# Substitutions in a nanobody against an iron-molybdenum cofactor biosynthesis domain

The target is a bacterial protein containing a dinitrogenase iron-molybdenum cofactor biosynthesis domain.

Target sequence: MKVAIPIFGPRVSPRFDYAPGLLLFKLEDGKVVESEKFSLQAWDRLQRMQKLHDLGVQTLICGGIDGHSARILSDSGIRVIAWVAGEAEEAMRCFLRGKLRPGVELCPRCRRGQRRGRRFPWE

Starting nanobody: QVQLQESGGGLVQPGGSLRLSCAASGSSISIYVVGWYRQAPGKQREPVAISTSDGVTEYAEPVKGRFTISRDNAQNKVYLQMNSLKPEDTAVYYCWLLDYRRRSESWGQGTQVTVSS

Predicted starting complex, target first:
Amino acid sequence: MKVAIPIFGPRVSPRFDYAPGLLLFKLEDGKVVESEKFSLQAWDRLQRMQKLHDLGVQTLICGGIDGHSARILSDSGIRVIAWVAGEAEEAMRCFLRGKLRPGVELCPRCRRGQRRGRRFPWE
Amino acid sequence: QVQLQESGGGLVQPGGSLRLSCAASGSSISIYVVGWYRQAPGKQREPVAISTSDGVTEYAEPVKGRFTISRDNAQNKVYLQMNSLKPEDTAVYYCWLLDYRRRSESWGQGTQVTVSS
């Protein structure tokens, strides 16, 4: 399974359509077996969506995304987990535990087993 | 509903400095991710800098070490200090705010920065 995260530095990019970079994770048996980083700097919105398709992305974890783009991606078979704020590695860890939800702010202190509403305790 | 208004753009020589200001109204910026984007003629809008509600800042690579984002929560303003300006920095600069809880965002109208001799 392939999971993509549009990034700005180490963080999930606040906007999907303007993200300068992309992290691609390959999962086998619920574990990350490979990761790769791509530049998106030269690409417009349509080219970015086509890149996700060409890479075989099955799940997109992103920040803000307009409803039209989210619908296009979902209609093409990509699961979209949007409106995620925080570091990309934290988002990926929460996804692997089945705890990542849309509209969540990732909090490092919440990862230490403390539950907070929309946060992800990872146990 | 948050409304954003930029100011401080203008014409400057290479190597010069400008400070952009963004006044927010309608809500306190203290709980939002705020930032600056720019769009040069014929190019896509791109992120320049962000500031998270918990004080983390991130910068686009071309501006690291030259630009500094800051907030003034008391005056409800966001700033972008731009030093060592280059012709490549010529763009319309947009103040931006993300409310991830409401799944919404706000944009300012933009301010033009032109770096030319």

The site is mostly loops, offering ring surfaces (F8, P14, Y18, W83) and charges (R11, R15, E105). The binder starts with its framework against target Y18, CDR2 against F8, and CDR3 against R15 and W83. Numbering runs sequentially along each chain rather than by an antibody scheme, and every substitution is in the binder.

All structures and binding outcomes here come from prediction, not measurement.

## 1. E58K and R101E

Binder E58 lies against target F8, P10 and R11, while binder R101 has no steady partner. The mutant's predicted grip loosens sharply. No reliable pose emerges. Lysine may repel target R11, but either substitution could be responsible.

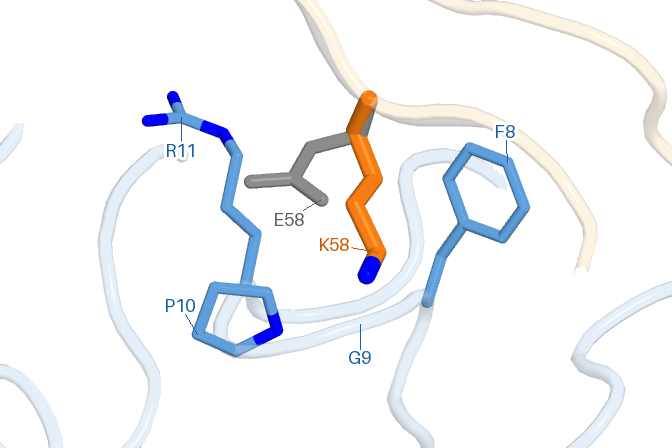
E58K laid onto the earlier pose, with the old side chain gray, the new one orange, and target F8, G9, P10 and R11 blue. In every panel, a dashed line is a polar contact in that particular model; the discussion ignores those that don't recur across predictions.

## 2. S53R

S53, in CDR2, grazes target E105. With arginine here, predicted binding is diminished. A positive charge looks suited to that glutamate, but the pose is too uncertain to explain the loss.

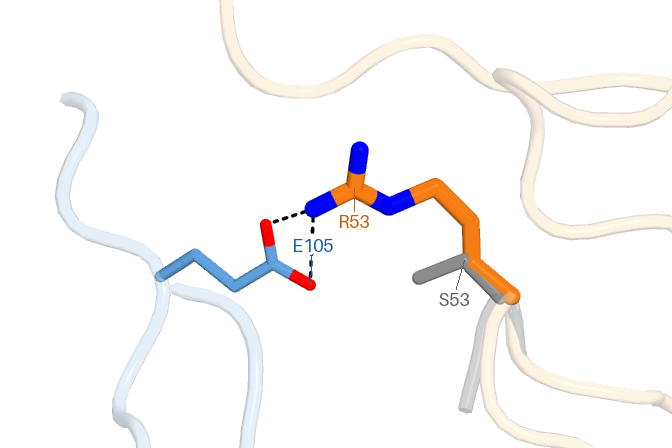
S53R with target E105.

## 3. Y59G and Y100F

Y59, in CDR2, brushes target F8, and Y100, in CDR3, rests on target A85. This mutant is expected to bind more loosely than the start. Its placement is unresolved; glycine may make CDR2 too flexible.

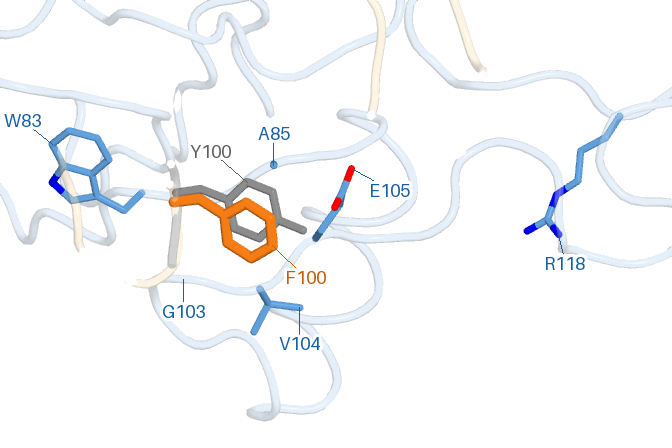
Y100F with target W83, A85 and E105.

## 4. Y100H and E105Y

Binder Y100 touches target A85, and binder E105, also in CDR3, forms a salt bridge with target R15. The modelled grip loosens. There is no dependable pose, but tyrosine cannot supply the charge for that bridge, a plausible cost.

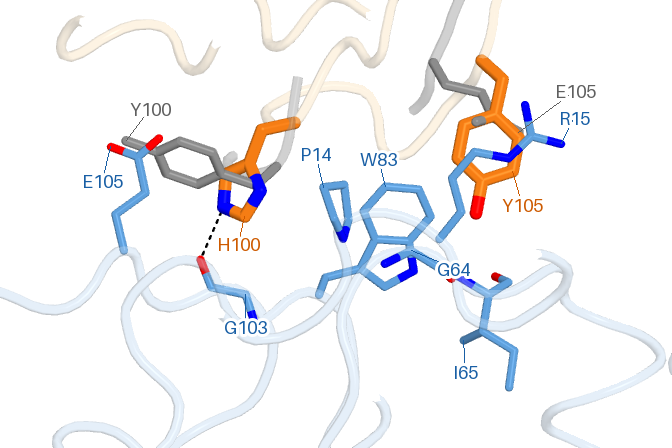
Y100H and E105Y with target P14, R15 and W83.

## 5. L98T and Y100K

In CDR3, L98 lies against target P14 and W83, and Y100 against target A85. Predicted binding is roughly preserved. The pose changes, however: binder K100 forms a salt bridge with target D75, and T98 grazes target H53. The tie therefore says little about the original site, and the start is retained.

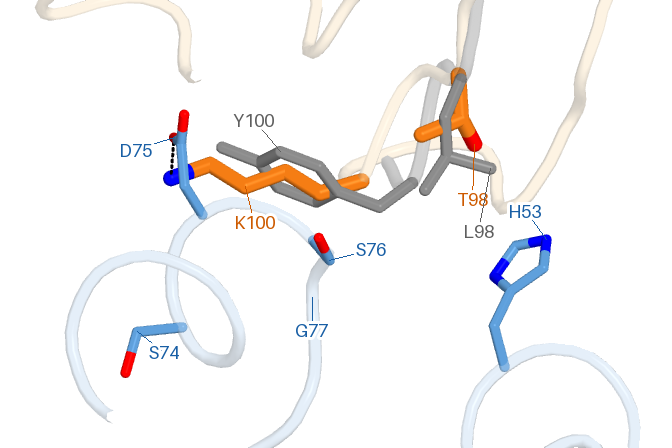
L98T and Y100K with target H53, D75, S76 and G77, the old binder laid onto the new pose.

## 6. Y59W and Y100N

Binder Y59 only skims target F8, while Y100 meets target A85. The mutant is computed to be looser than the start. With no trustworthy pose, neither the bulkier tryptophan nor the loss of the ring at 100 can be singled out.

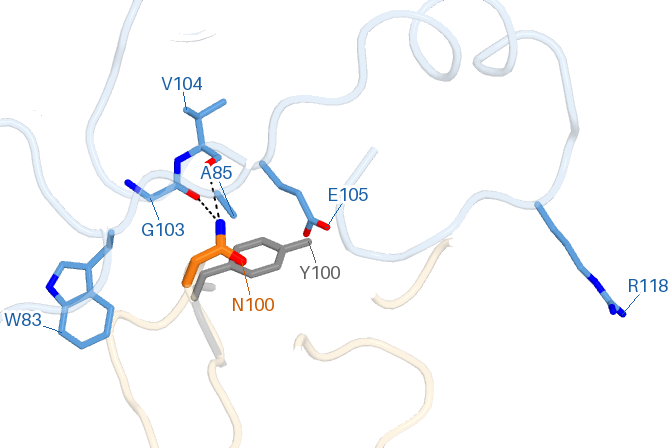
Y100N with target W83, A85 and E105.

## 7. I50W and S104T

I50, in CDR2, sits against target F8 and P14, and S104, in CDR3, just reaches target W83. The predicted grip loosens. The pose is uncertain, though tryptophan may be too large for the space isoleucine fills.

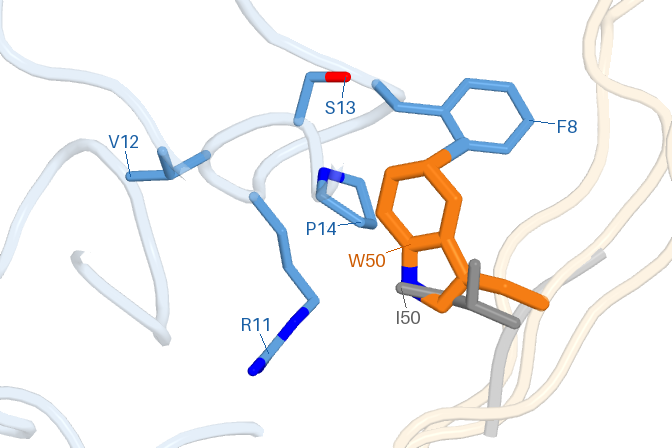
I50W with target F8, R11 and P14.

## 8. T52E

T52, in CDR2, makes only glancing contact with target R11. With glutamate here, predicted binding is enhanced, and T52E is carried forward. E52 forms a salt bridge with target R11, and binder V56 also settles against that arginine. Glutamate's longer reach and negative charge probably account for the gain.

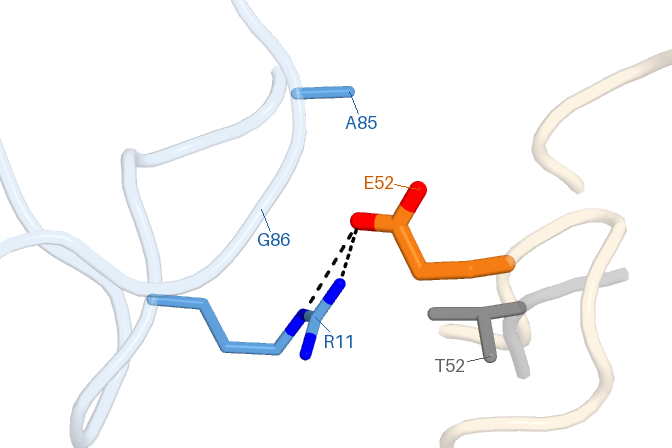
T52E with target R11, A85 and G86.

## 9. D99N

D99, in CDR3, brushes target W83. The mutant is expected to bind more tightly than the best design so far, and D99N is kept. N99 has no steady partner, while binder V56 loses target R11 and binder L98 loses target P14. The contacts do not explain the gain.

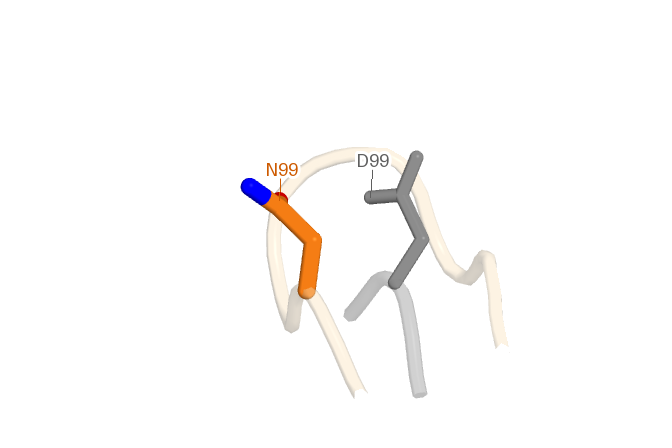
D99N, with no target residue close enough to draw.

## 10. I50W and E52Q

Binder I50 touches target F8 and P14, and E52 pairs with target R11. The computed grip loosens greatly. W50 keeps both partners, and binder Q52 and V56 touch R11, but the salt bridge is gone. The missing charge is a likely cause, although tryptophan's bulk may contribute.

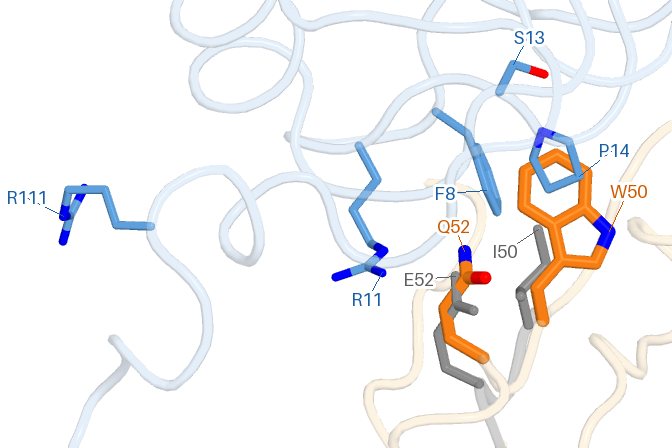
I50W and E52Q with target F8, R11 and P14.

## 11. Y32L and E52T

Y32, in CDR1, has no stable target contact, whereas E52 holds the bridge to target R11. Predicted binding is greatly diminished. L32 also lacks a partner, and T52 merely grazes target R11 and E105. This again points to the bridge, though an indirect effect of Y32L remains possible.

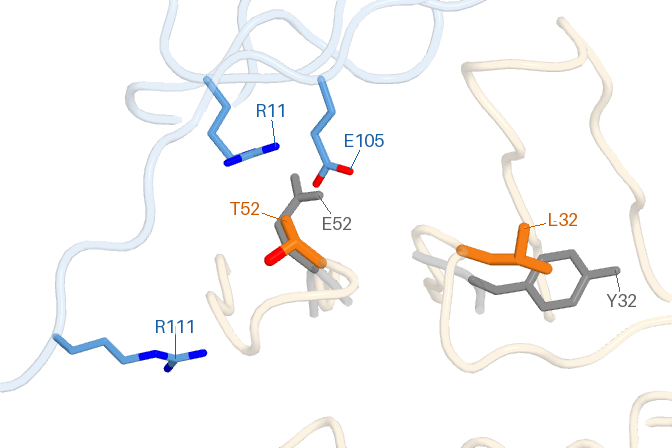
Y32L and E52T with target R11, E105 and R111.

## 12. D54Y and E58Q

In CDR2, D54 has no steady partner, and E58 lies along target F8, P10 and R11. The mutant is predicted to be on par with the best design so far and is not kept. Y54 brushes target E105, and Q58 covers target F8, G9 and P10. Binder V56 regains target R11, while binder Q44 loses a hydrogen bond to the backbone of target W43. A negative charge at 58 appears dispensable here.

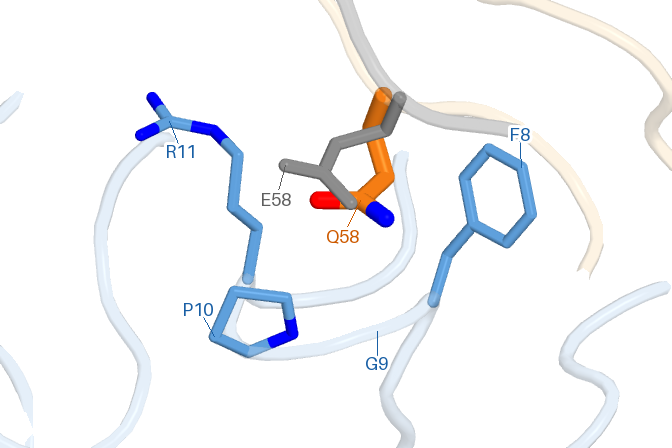
E58Q with target F8, G9, P10 and R11.

## 13. S53R and L98G

Binder S53 now has no steady contact, and L98 rests on target W83. The modelled grip tightens, and both substitutions are carried forward.

R53 forms a salt bridge with target E105. G98 has no steady partner, but binder Y100 gains a hydrogen bond to the backbone of target P14, binder E105 reaches target W83, and binder V56 meets target R11. Glycine may let CDR3 settle differently. Since S53R alone fares worse in the starting design, its value may depend on L98G, T52E or D99N.

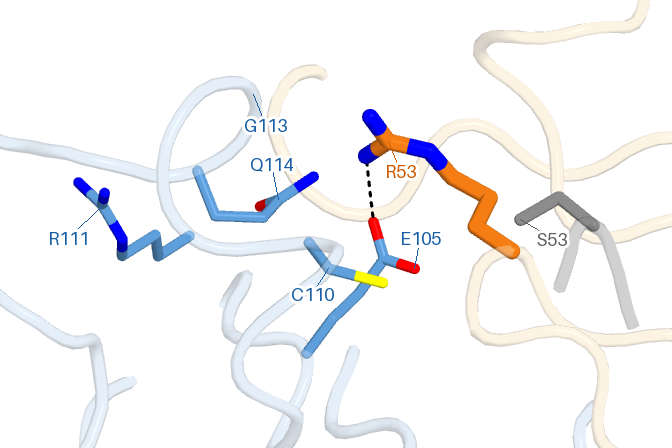
S53R with target E105, C110 and R111.

## 14. R53D

Binder R53 pairs with target E105. With aspartate in its place, predicted binding is diminished. D53 finds no partner, and binder E105 loses target W83. Aspartate is shorter and shares the target glutamate's charge, so the loss suggests that the arginine's bridge matters in this background.

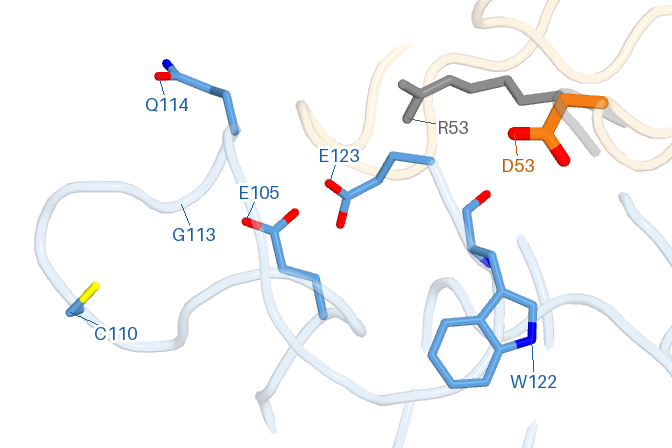
R53D with target E105, C110 and Q114.

## 15. D54I and Y100F

Binder D54 now touches target C107. Y100 lies against target W83, V84 and A85 and hydrogen-bonds to the backbone of target P14. The mutant is computed to be tighter than the best design so far, and both substitutions are kept.

I54 stays on target C107. F100 gives up the hydrogen bond but extends its packing to target P14, G63 and E105. Binder E52 loses its packing against target R11 yet retains the bridge. Both new side chains plausibly suit their largely nonpolar neighbours, but their contributions cannot be separated.

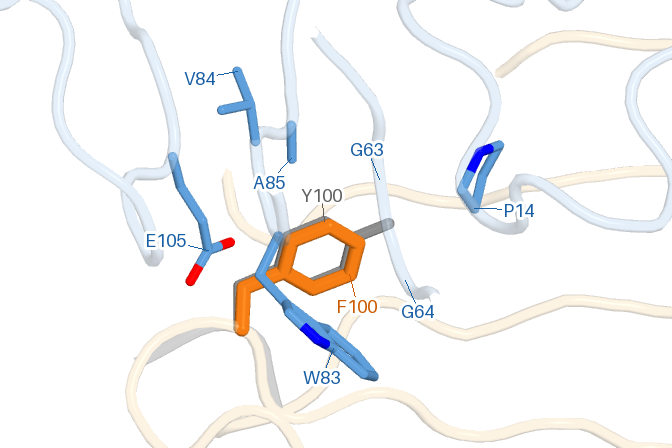
Y100F with target P14, G63, W83, V84, A85 and E105.

## 16. E52Q and R103S

Binder E52 bridges to target R11, and R103, in CDR3, leans on target W83. The predicted grip loosens. Q52 hydrogen-bonds to target R11 and E105, S103 still touches W83, and binder F100 loses target E105. Neutral hydrogen bonds seem a poor replacement for the charge pair, though R103S may share the cost.

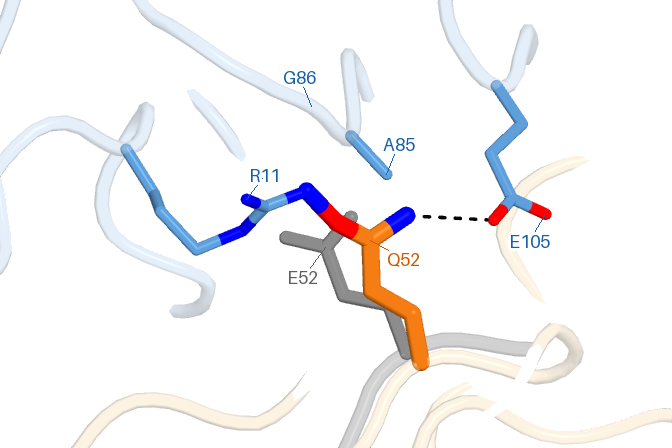
E52Q with target R11, A85, G86 and E105.

## 17. E52S and R53E

Binder E52 and R53 form salt bridges with target R11 and E105, respectively. In this mutant, predicted binding is diminished. S52 only skims those residues, and E53 has no steady partner. Binder I54, V56 and F100 also lose contacts, suggesting that the bridges help seat the surrounding interface.

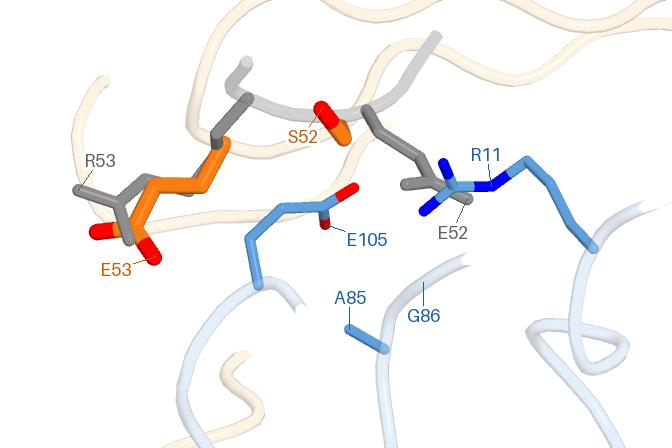
E52S and R53E with target R11, A85, G86 and E105.

## The final design

The best design is mutant 15, which carries T52E, S53R, D54I, L98G, D99N and Y100F. It is predicted to bind far better than the start, with a confidently modelled interface.

Final sequence: QVQLQESGGGLVQPGGSLRLSCAASGSSISIYVVGWYRQAPGKQREPVAISERIGVTEYAEPVKGRFTISRDNAQNKVYLQMNSLKPEDTAVYYCWLGNFRRRSESWGQGTQVTVSS

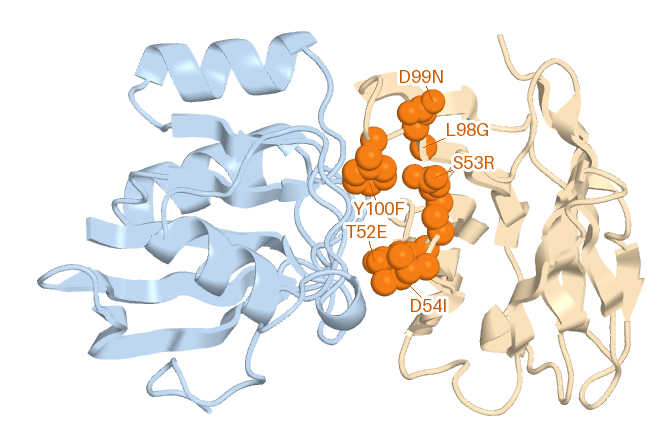
The final complex, with the target pale blue, the binder pale orange, and side chains that differ from the start as orange spheres.

## What this target wants

The predictions favor complementary charges in CDR2. The clearest case is glutamate at binder 52, facing target R11. Arginine at 53, facing target E105, is favored in the later background but not when added alone to the start.

They also favor isoleucine at 54 against target C107, together with phenylalanine at 100 against target P14, W83, V84 and A85. Asparagine is preferred to aspartate at 99 for unclear reasons, and glycine at 98 is supported only alongside R53.

Unchanged binder residues carry much of the remaining interface: Y37, R45, P47 and W107 surround target Y18; I50, E58 and A60 cover target F8; and binder W96 and E105 meet target R15.

The predictions argue against neutral residues at 52 and acidic ones at 53. Tryptophan at 50, lysine at 58, replacing Y59 and removing the charge of binder E105 also look unfavorable, though each is seen only alongside another substitution.